# CutA and an antibody: reading a charged site edit by edit

One arginine, near the end of a helix, draws more of this antibody than any other residue of the site. The target is the divalent-cation tolerance protein CutA, and the binder is an antibody Fv, a heavy and a light variable domain. Every structure here is modelled, and every outcome is a computed change in binding, not one measured in a laboratory.

Target, CutA: MKNIIIFITTGSKKEAEVIARDLVGKRLAACVSILPSVESVYTWKGRIQASKECLLIAKTEDRLFLKVEKAVKRLHSYECPEIVAFQLSKGSADYMRWIKESTGD

Starting binder, heavy then light: VH: QVQLVQSGAELKKPGSSVKVSCKASGYLNETDVFNWVKQAPGQGLEWIGRILVALGNVHYNQDFKDKATLTVDKSTNTAYMELSSLRSEDTAVYYCARDNDDYFDDWGQGTLVTVSS VL: DIQMTQSPSTLSASVGDRVTITCKASENIDDDLSWYQQKPGKAPKLLIYGASSLFTGVPSRFSGSGSGTDFTLTISSLQPDDFATYYCGQFHQKPHTFGQGTKVEVK

In silico complex, binder last:
């Protein structure tokens, strides 16, 4: 029914690549784009921190979110990884169909 | 399918350390995980931790994070567990097991570690 | 940590008996539960995964049921090869935890 994109942050490109291949291979995502260099800025224990990370953008169906989360957590080095979804309110019909055809059984 | 072969039994003195190996036959998927499980004599199963082969990511049971160190050698498909500062309560059979979507479908034969003075 | 409680601890049975072993989780684990068989001096062997899915090569007399917190392993007609210790294990969250075990022994 609905398509989503899922943002997943990893500590390294190698980790991002392993997770991306796993999600696509299991048909849990139609495509995973990897942004190889992201700087994350946040507060930890009262101090501002900055970290170099990678961002995965997974394109999939809404109904698969929990399966994606489980697969990512199995492989991810962080105890609480960033796994957040955005609903695709619009998309080209051919692309949106391709997502559904490329995911699930 | 995948056969896991562990190193042989060890007799150790208190305060020493031991390194147990677990070698997988054939090639592993990059998402394969080695798990380690303790079974003290006459007791049940206790999960120690796991290591993801491709990345070396380790997750420990908190009860073992100061006892066990997990490593992997990707070139030989061999996982290692080092137990430090051995005490009598560390006497157990230690198993490695392959993880397939968080269930242990392949197990090594076990390695008996005996700690006695 | 999720505590897994098996019952009974020991079960005496005869060949042909229907055997039922239960496993209770201290919190919801969905269907993320597996059952293992272990014989003395041997590694555990996977029987059931996902609470109810029979692992390849395991005889159909073994079955699993349940979800959430209450799970059951059933052996419909006990065979001589089935005298062993059985463990449930949860893989819903880390640390992974096991029940204390159920020994099925000759009556």
């Amino acid at each position: 029914m609905k398509n989503i994109i899922i943002f997943i942050t990893t500590g390294s490109k190698k980790e991002a690549e392993v997770i991306a291949r796993d999600l696509v291979g299991k048909r849990l995502a139609a495509c995973v784009s990897i942004l190889p260099s992201v700087e994350s800025v946040y507060t930890w224990k009262g101090r501002i921190q900055a970290s170099k990370e990678c961002l995965l953008i997974a394109k999939t169906e809404d109904r698969l979110f929990l399966k994606v989360e489980k697969a990512v957590k199995r492989l991810h080095s962080y105890e609480c990884p960033e796994i957040v979804a955005f609903q695709l309110s619009k998309g080209s019909a051919d692309y949106m169909r391709w997502i559904k055809e490329s995911t699930g059984d | 399918q995948v056969q896991l072969v562990q190193s042989g039994a060890e007799l150790k003195k208190p305060g020493s350390s031991v390194k147990v190996s677990c070698k997988a036959s054939g090639y592993l998927n990059e998402t394969d995980v080695f798990n380690w499980v303790k079974q003290a004599p006459g007791q049940g199963l206790e999960w120690i931790g796991r290591i993801l082969v491709a990345l070396g990511n380790v997750h420990y049971n908190q009860d073992f994070k100061d006892k066990a160190t997990l490593t992997v050698d990707k070139s030989t498909n061999t996982a290692y567990m080092e137990l430090s500062s051995l005490r009598s309560e560390d006497t157990a059979v230690y198993y490695c097991a392959r993880d397939n979507d968080d269930y242990f479908d392949d197990w090594g034969q076990g390695t008996l570690v005996t700690v006695s003075s | 940590d999720i505590q897994m409680t098996q019952s009974p601890s020991t079960l005496s049975a005869s060949v042909g008996d229907r055997v039922t072993i239960t496993c209770k989780a201290s919190e919801n684990i969905d269907d993320d539960l597996s059952w293992y068989q272990q014989k003395p001096g041997k590694a555990p062997k996977l029987l059931i995964y996902g609470a109810s899915s029979l692992f390849t090569g395991v005889p159909s007399r073994f079955s699993g049921s349940g979800s959430g917190t209450d799970f059951t392993l059933t052996i419909s007609s006990l065979q001589p090869d089935d005298f062993a210790t059985y463990y449930c294990g949860q893989f819903h969250q880390k640390p992974h935890t096991f029940g204390q075990g159920t020994k099925v022994e000759v009556k």

Residues are numbered sequentially along each chain, not by an antibody scheme. The arginine is target Arg74. In the starting model, heavy Asp99 forms a salt bridge with it, heavy Arg50 hydrogen-bonds to its backbone, and heavy Thr31 reaches it through its own backbone. Around it lie more positive residues (target Lys14, Arg21, Lys26, Lys70, Lys73), two acids (Glu15, Asp22) and a few greasy ones (Val18, Leu66, Leu75). Each design below edits the best binder so far, called the template.

## Heavy p.Thr31Ser / light p.Phe91Asp

Heavy Thr31, in CDR-H1, rests against target Asp22 and Leu75, and its backbone hydrogen-bonds to Arg74. Light Phe91, in CDR-L3, has no lasting contact. What happens to binding if we go with heavy p.Thr31Ser / light p.Phe91Asp?

It is predicted to improve, and this design becomes the template. Ser31 keeps the old contacts and adds a hydrogen bond to Asp22. Light Asp91 forms a salt bridge and a backbone hydrogen bond with target Lys70. An acid facing a lysine is a plausible gain, though the two edits are not separated. Heavy Asn100 also picks up hydrogen bonds to Lys26.

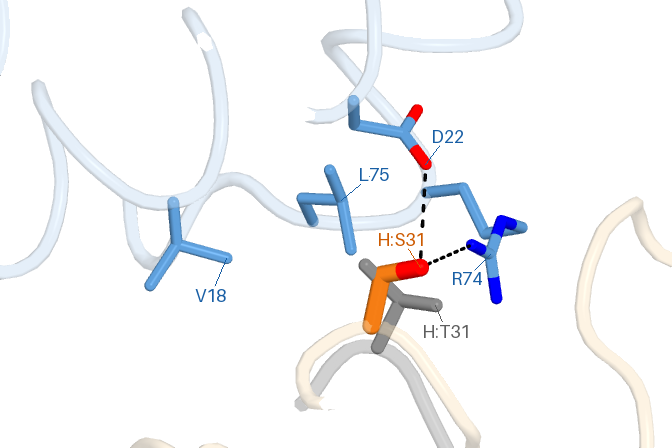
Close-up of heavy p.Thr31Ser near target Val18, Asp22, Arg74 and Leu75, with the old side chain gray, the new one orange and the target's residues blue. Here and below, any dashes link polar atoms that lie close in one sampled model; the text counts only contacts that most of the models share.

## Heavy p.Val33Ile / light p.Asp32Lys

Heavy Val33, in CDR-H1, only grazes target Arg74. Light Asp32, in CDR-L1, lies against Lys70 and forms a salt bridge with it. Tell me plainly whether heavy p.Val33Ile / light p.Asp32Lys helps or harms the binder's binding.

It harms it, by a large predicted margin, so the template stays. Ile33 now makes firm contact with Arg74, but light Lys32 sets a positive charge beside the positive Lys70. That repulsion is a likely contributor, though the pair was tested together. Heavy Asn100 also loses its bonds to Lys26.

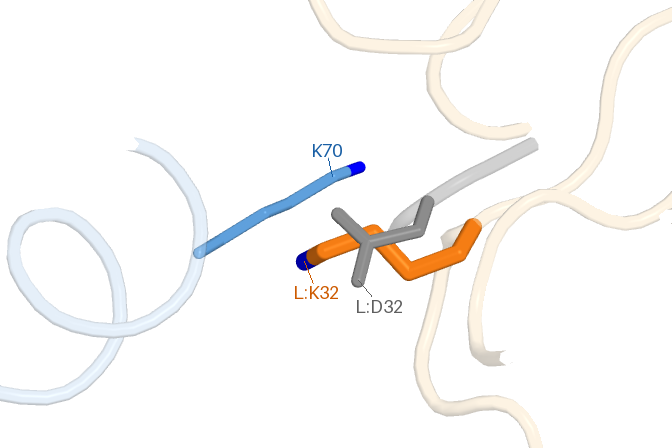
Close-up of light p.Asp32Lys beside target Lys70.

## Heavy p.Leu55Gln

Heavy Leu55, in CDR-H2, nestles against target Lys14, Glu15 and Val18. Could you kindly advise me whether heavy p.Leu55Gln weakens or strengthens the grip of this binder on the target?

The model expects it to weaken the grip, and the edit is not kept. Gln55 holds on to Glu15 alone. With a single edit, the result can be assigned to this position: a polar side chain probably suits the contact with Val18 less well than a greasy one.

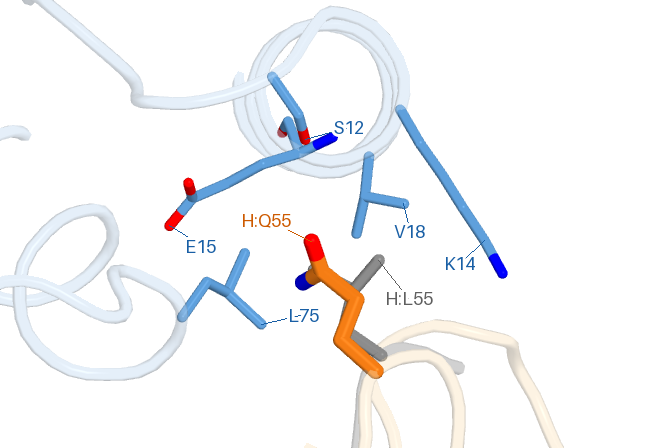
Close-up of heavy p.Leu55Gln, with target Ser12, Lys14, Glu15, Val18 and Leu75.

## Heavy p.Arg50Lys / p.Leu55Phe / p.Asp101Pro

Heavy Arg50, in CDR-H2, hydrogen-bonds to the backbone of target Arg74. Leu55 covers Lys14, Glu15 and Val18, and Asp101, in CDR-H3, forms a salt bridge with Lys26. Describe how the heavy p.Arg50Lys / p.Leu55Phe / p.Asp101Pro variant binds the target compared with the template.

It is predicted to bind much more weakly, and the template stands. The model cannot place this variant reliably on the target, so its new contacts cannot be read. Proline does remove the charge that paired with Lys26, but the blame cannot be divided among three edits.

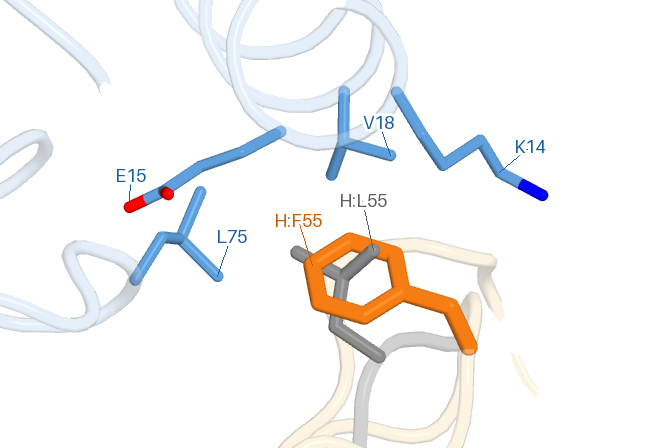
Close-up of heavy p.Leu55Phe, with target Lys14, Glu15, Val18 and Leu75.

## Heavy p.Leu55Gln / p.Asn57Thr / p.Asp101Gly

Heavy Asn57, in CDR-H2, hydrogen-bonds to the backbone of target Leu75 and touches Ser77. Leu55 and Asp101 keep the roles just described. True or false: heavy p.Leu55Gln / p.Asn57Thr / p.Asp101Gly would cost the binder some of its binding to the target.

True; binding is predicted to be lost, and the template is unchanged. Gln55 gives up Val18, Thr57 keeps Ser77 but not the bond to Leu75, and Gly101 has no side chain to pair with Lys26. Heavy His59 gains a hydrogen bond to the backbone of His76, which evidently does not make up the difference. Gln55 alone was already unfavorable; the shares of the other two stay unknown.

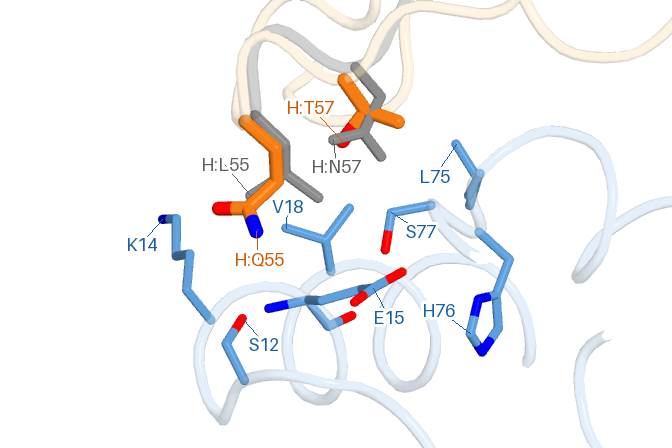
Close-up of heavy p.Leu55Gln / p.Asn57Thr, with target Ser12, Lys14, Glu15, Val18, Leu75, His76 and Ser77.

## Heavy p.Glu30Arg / p.Asn57Tyr / light p.Asp32Val

Heavy Glu30, in CDR-H1, rests on target Val18 and forms a salt bridge with Arg21. Asn57 bonds to the backbone of Leu75, and light Asp32 pairs with Lys70. Weaker or stronger: the binder with heavy p.Glu30Arg / p.Asn57Tyr / light p.Asp32Val?

Weaker, and by a wide predicted margin; none of the three is carried forward. Again the model finds no trustworthy placement, so there are no contacts to interpret. Two acids that faced basic residues are gone, one replaced by a positive charge, which may well matter, but no single edit can be blamed.

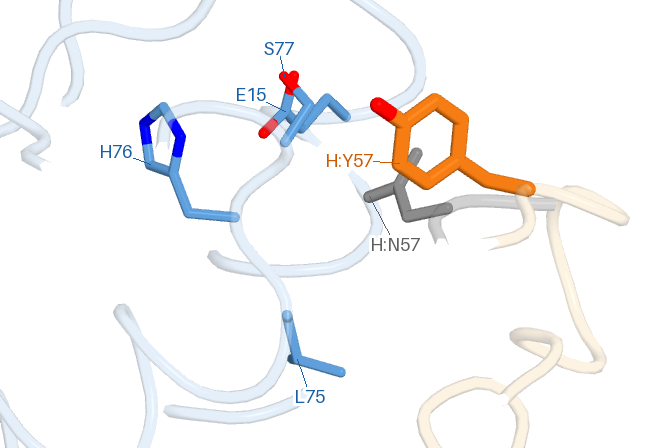
Close-up of heavy p.Asn57Tyr, with target Glu15, Leu75, His76 and Ser77.

## Heavy p.Val33Ala

Heavy Val33 makes only slight contact with target Arg74. What happens to binding if we go with heavy p.Val33Ala?

It is predicted to improve, and Ala33 joins the template. The new residue touches Arg74 no more than the old one did. The changes are in its neighbors: heavy Arg50 lies against Arg74 again, despite the like charges, and the backbone of heavy Ala54 hydrogen-bonds to Lys14. Perhaps the smaller side chain lets the loops settle better.

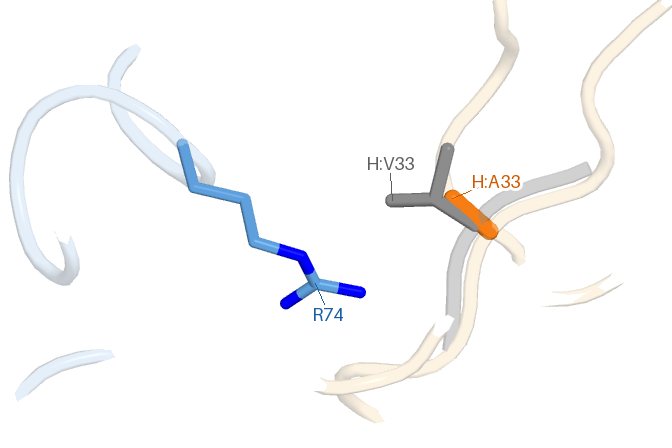
Close-up of heavy p.Val33Ala near target Arg74.

## Heavy p.His59Val

Heavy His59, in CDR-H2, hydrogen-bonds to the backbone of target His76. Tell me plainly whether heavy p.His59Val helps or harms the binder's binding.

Neither, really: predicted binding is about the same, and the template keeps its histidine. Val59 has no lasting contact. Heavy Arg50 loses its packing against Arg74 and Asn57 its touch on Ser77, while heavy Asp102 gains a salt bridge with Arg74. These changes may roughly cancel.

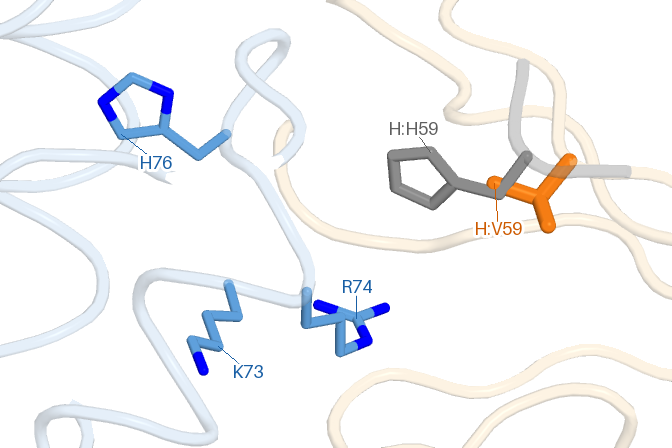
Close-up of heavy p.His59Val, with target Lys73, Arg74 and His76.

## Light p.Asp31Thr

Light Asp31, in CDR-L1, forms a salt bridge with target Lys67. Could you kindly advise me whether light p.Asp31Thr weakens or strengthens the grip of this binder on the target?

Neither; the grip is predicted to be essentially unchanged, and the aspartate remains in the template. Thr31 makes no steady contact, so the salt bridge is lost with no visible penalty. Perhaps that pairing, like many on a protein's surface, contributes little.

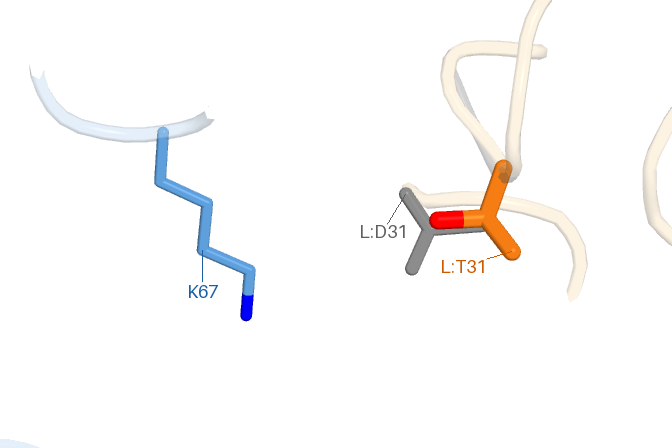
Close-up of light p.Asp31Thr near target Lys67.

## Heavy p.Glu30Pro / p.Leu55Lys

Heavy Glu30 pairs with target Arg21 and rests on Val18, while heavy Leu55 covers Lys14, Glu15 and Val18. Describe how the heavy p.Glu30Pro / p.Leu55Lys variant binds the target compared with the template.

It is predicted to bind far more weakly, so the template stands. Pro30 merely grazes Val18 and has no charge for Arg21, and Lys55 finds no stable contact. Heavy Asp102 gains a salt bridge with Arg74, without rescuing the design. A lysine is probably a poor exchange for leucine near Lys14, but the two edits' effects are not separated.

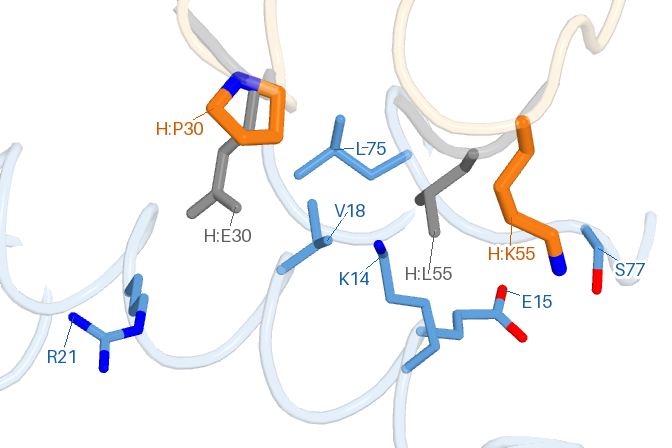
Close-up of heavy p.Glu30Pro / p.Leu55Lys, with target Lys14, Glu15, Val18, Arg21, Leu75 and Ser77.

## Heavy p.Arg50Glu / light p.Asp31Asn / p.Lys94Ile

Heavy Arg50 hydrogen-bonds to the backbone of target Arg74 and lies against its side chain. Light Asp31 pairs with Lys67, and light Lys94, in CDR-L3, just grazes Lys73. True or false: heavy p.Arg50Glu / light p.Asp31Asn / p.Lys94Ile would cost the binder some of its binding to the target.

True; a loss is predicted, and the edits are dropped. Glu50 looks like a better charge match for Arg74, yet it scarcely meets it. Asn31 keeps only a faint touch on Lys67, and Ile94 has no steady contact. Losing Arg50's contacts may explain part of the result, but the trio leaves that open.

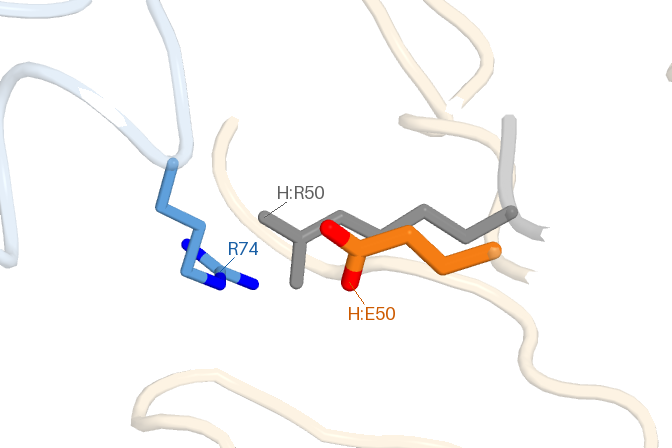
Close-up of heavy p.Arg50Glu near target Arg74.

## Heavy p.Ser31Glu / light p.Asp91Gln

Heavy Ser31 hydrogen-bonds to target Asp22, touches Leu75 and reaches Arg74 through its backbone. Light Asp91 forms a salt bridge and a backbone hydrogen bond with Lys70. Weaker or stronger: the binder with heavy p.Ser31Glu / light p.Asp91Gln?

Much weaker, according to the prediction, and the template is kept. Glu31 still contacts Leu75 and Arg74 but brings a negative charge close to the negative Asp22. Gln91 hardly meets Lys70. Both changes plausibly hurt on charge grounds, in proportions that cannot be told.

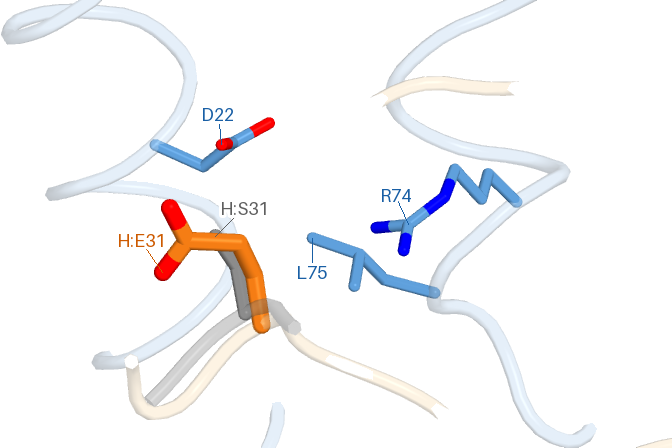
Close-up of heavy p.Ser31Glu, with target Asp22, Arg74 and Leu75.

## Heavy p.Asn100Gln / light p.Asp91Ser

Heavy Asn100, in CDR-H3, makes backbone hydrogen bonds to target Lys26 and Arg74, and light Asp91 pairs with Lys70. What happens to binding if we go with heavy p.Asn100Gln / light p.Asp91Ser?

Binding is predicted to get weaker, and neither edit is kept. Gln100 retains the bond to Arg74 but loses the one to Lys26, and light Ser91 has no steady contact. Serine lacks the charge that suited Lys70, a likely part of the loss, though not one isolated here.

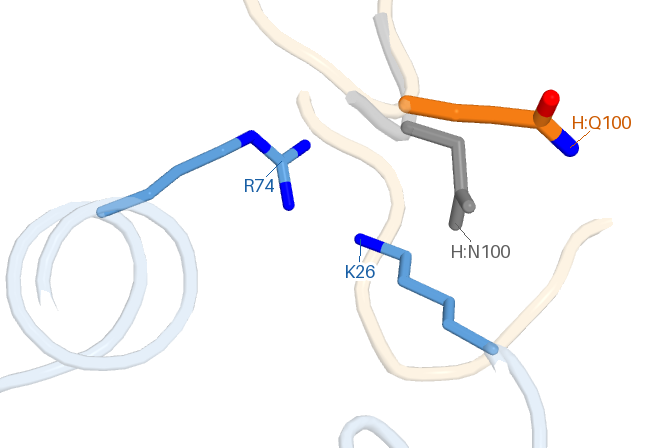
Close-up of heavy p.Asn100Gln near target Lys26 and Arg74.

## Heavy p.Asp32Phe / p.Asp99Glu / p.Asp101Tyr

Heavy Asp32, in CDR-H1, grazes target Arg74. In CDR-H3, Asp99 forms a salt bridge with Arg74, and Asp101 forms one with Lys26. Tell me plainly whether heavy p.Asp32Phe / p.Asp99Glu / p.Asp101Tyr helps or harms the binder's binding.

It harms it, with a large predicted loss, and the template stays. Glu99 keeps its salt bridge and Tyr101 lies against Lys26, but without a charge to pair with it. Phe32 has no lasting contact, and heavy Asn100 loses its bonds to both Lys26 and Arg74. The lost charge at 101 may contribute; the contacts do not settle which edit matters most.

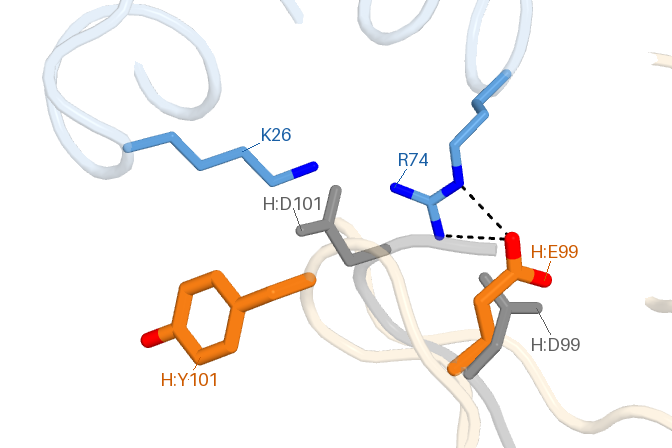
Close-up of heavy p.Asp99Glu / p.Asp101Tyr near target Lys26 and Arg74.

## Light p.Asp32Thr

Light Asp32 touches target Lys70 and forms a salt bridge with it. Could you kindly advise me whether light p.Asp32Thr weakens or strengthens the grip of this binder on the target?

Neither; the predicted grip is about the same, and the template retains Asp32. Thr32 still touches Lys70 but loses the salt bridge. Light Asp91 also pairs with that lysine, which may be why a neutral residue is tolerated here.

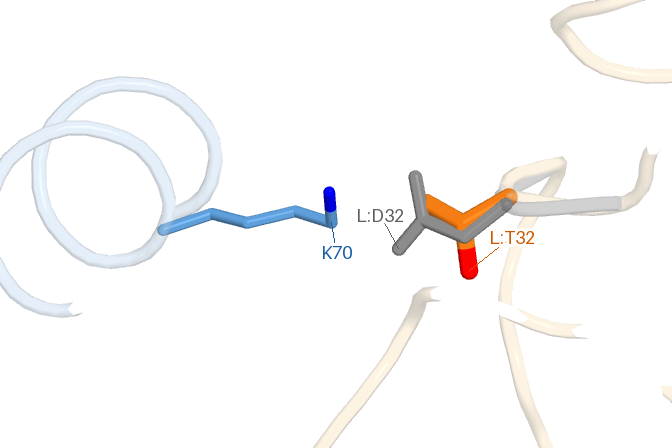
Close-up of light p.Asp32Thr beside target Lys70.

## Light p.Asp30Tyr / p.His92Arg / p.Lys94Thr

Light Asp30, in CDR-L1, grazes target Leu66. In CDR-L3, His92 and Lys94 make similarly faint contact with Lys70 and Lys73. Describe how the light p.Asp30Tyr / p.His92Arg / p.Lys94Thr variant binds the target compared with the template.

It is predicted to bind more tightly, and all three edits are carried forward. Tyr30 settles against Leu66, Arg92 forms a salt bridge with Glu69, and Thr94 has no steady contact. Aromatic against greasy and positive against negative are sensible matches, though the credit is shared. Heavy Leu55 also gains contact with Leu75.

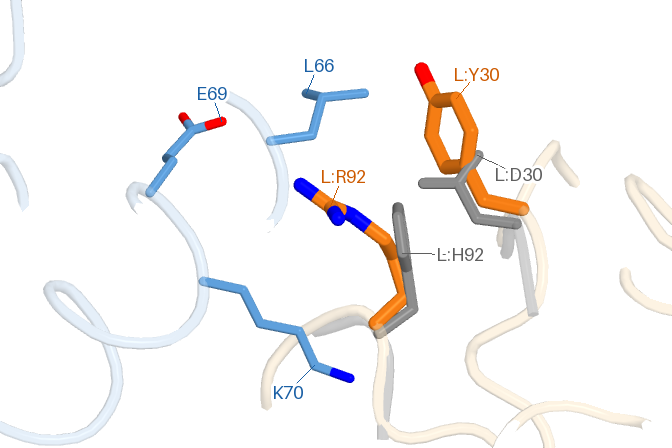
Close-up of light p.Asp30Tyr / p.His92Arg, with target Leu66, Glu69 and Lys70.

## The best design

The last design is the best overall, with predicted binding far better than the start. It carries heavy Ser31 and Ala33, and light Tyr30, Asp91, Arg92 and Thr94.

Final binder, heavy then light: VH: QVQLVQSGAELKKPGSSVKVSCKASGYLNESDAFNWVKQAPGQGLEWIGRILVALGNVHYNQDFKDKATLTVDKSTNTAYMELSSLRSEDTAVYYCARDNDDYFDDWGQGTLVTVSS VL: DIQMTQSPSTLSASVGDRVTITCKASENIYDDLSWYQQKPGKAPKLLIYGASSLFTGVPSRFSGSGSGTDFTLTISSLQPDDFATYYCGQDRQTPHTFGQGTKVEVK

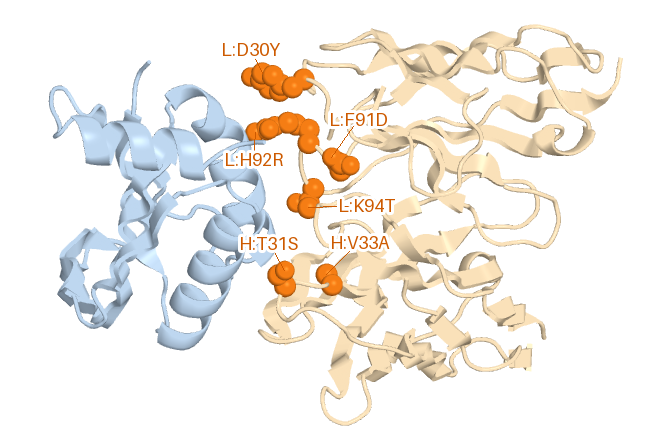
The whole final complex, target pale blue and binder pale orange, with the side chains that differ from the start shown as orange spheres.

## What this target wants from a binder

The predictions favor acids facing the basic patch: heavy Glu30 toward target Arg21, Asp99 toward Arg74, Asp101 toward Lys26, and light Asp91 toward Lys70. Every replacement tried at heavy 30 and 101 and every one of light Asp91 came in a losing group, so the pattern is consistent but never isolated. Not every salt bridge counts equally: threonine alone at light 31 or 32 costs nothing visible.

The clearest single lesson is heavy 55, where leucine is predicted to beat glutamine beside Val18. Lysine and phenylalanine there also appear in losing designs, but in company. Heavy 33 favors small alanine over valine. Heavy 31 seems to suit a small polar residue near Asp22, and heavy Arg50 and Asn57 are best left alone, since changes to them appear only in losing groups. Heavy His59 looks replaceable.

On the light chain, an aromatic at 30 for Leu66 and a positive charge at 92 for Glu69 look promising as a set. What the predictions advise against is like charge facing like, such as lysine near Lys70 or glutamate near Asp22, and changing several contact residues at once, which often loses the binding and hides the cause.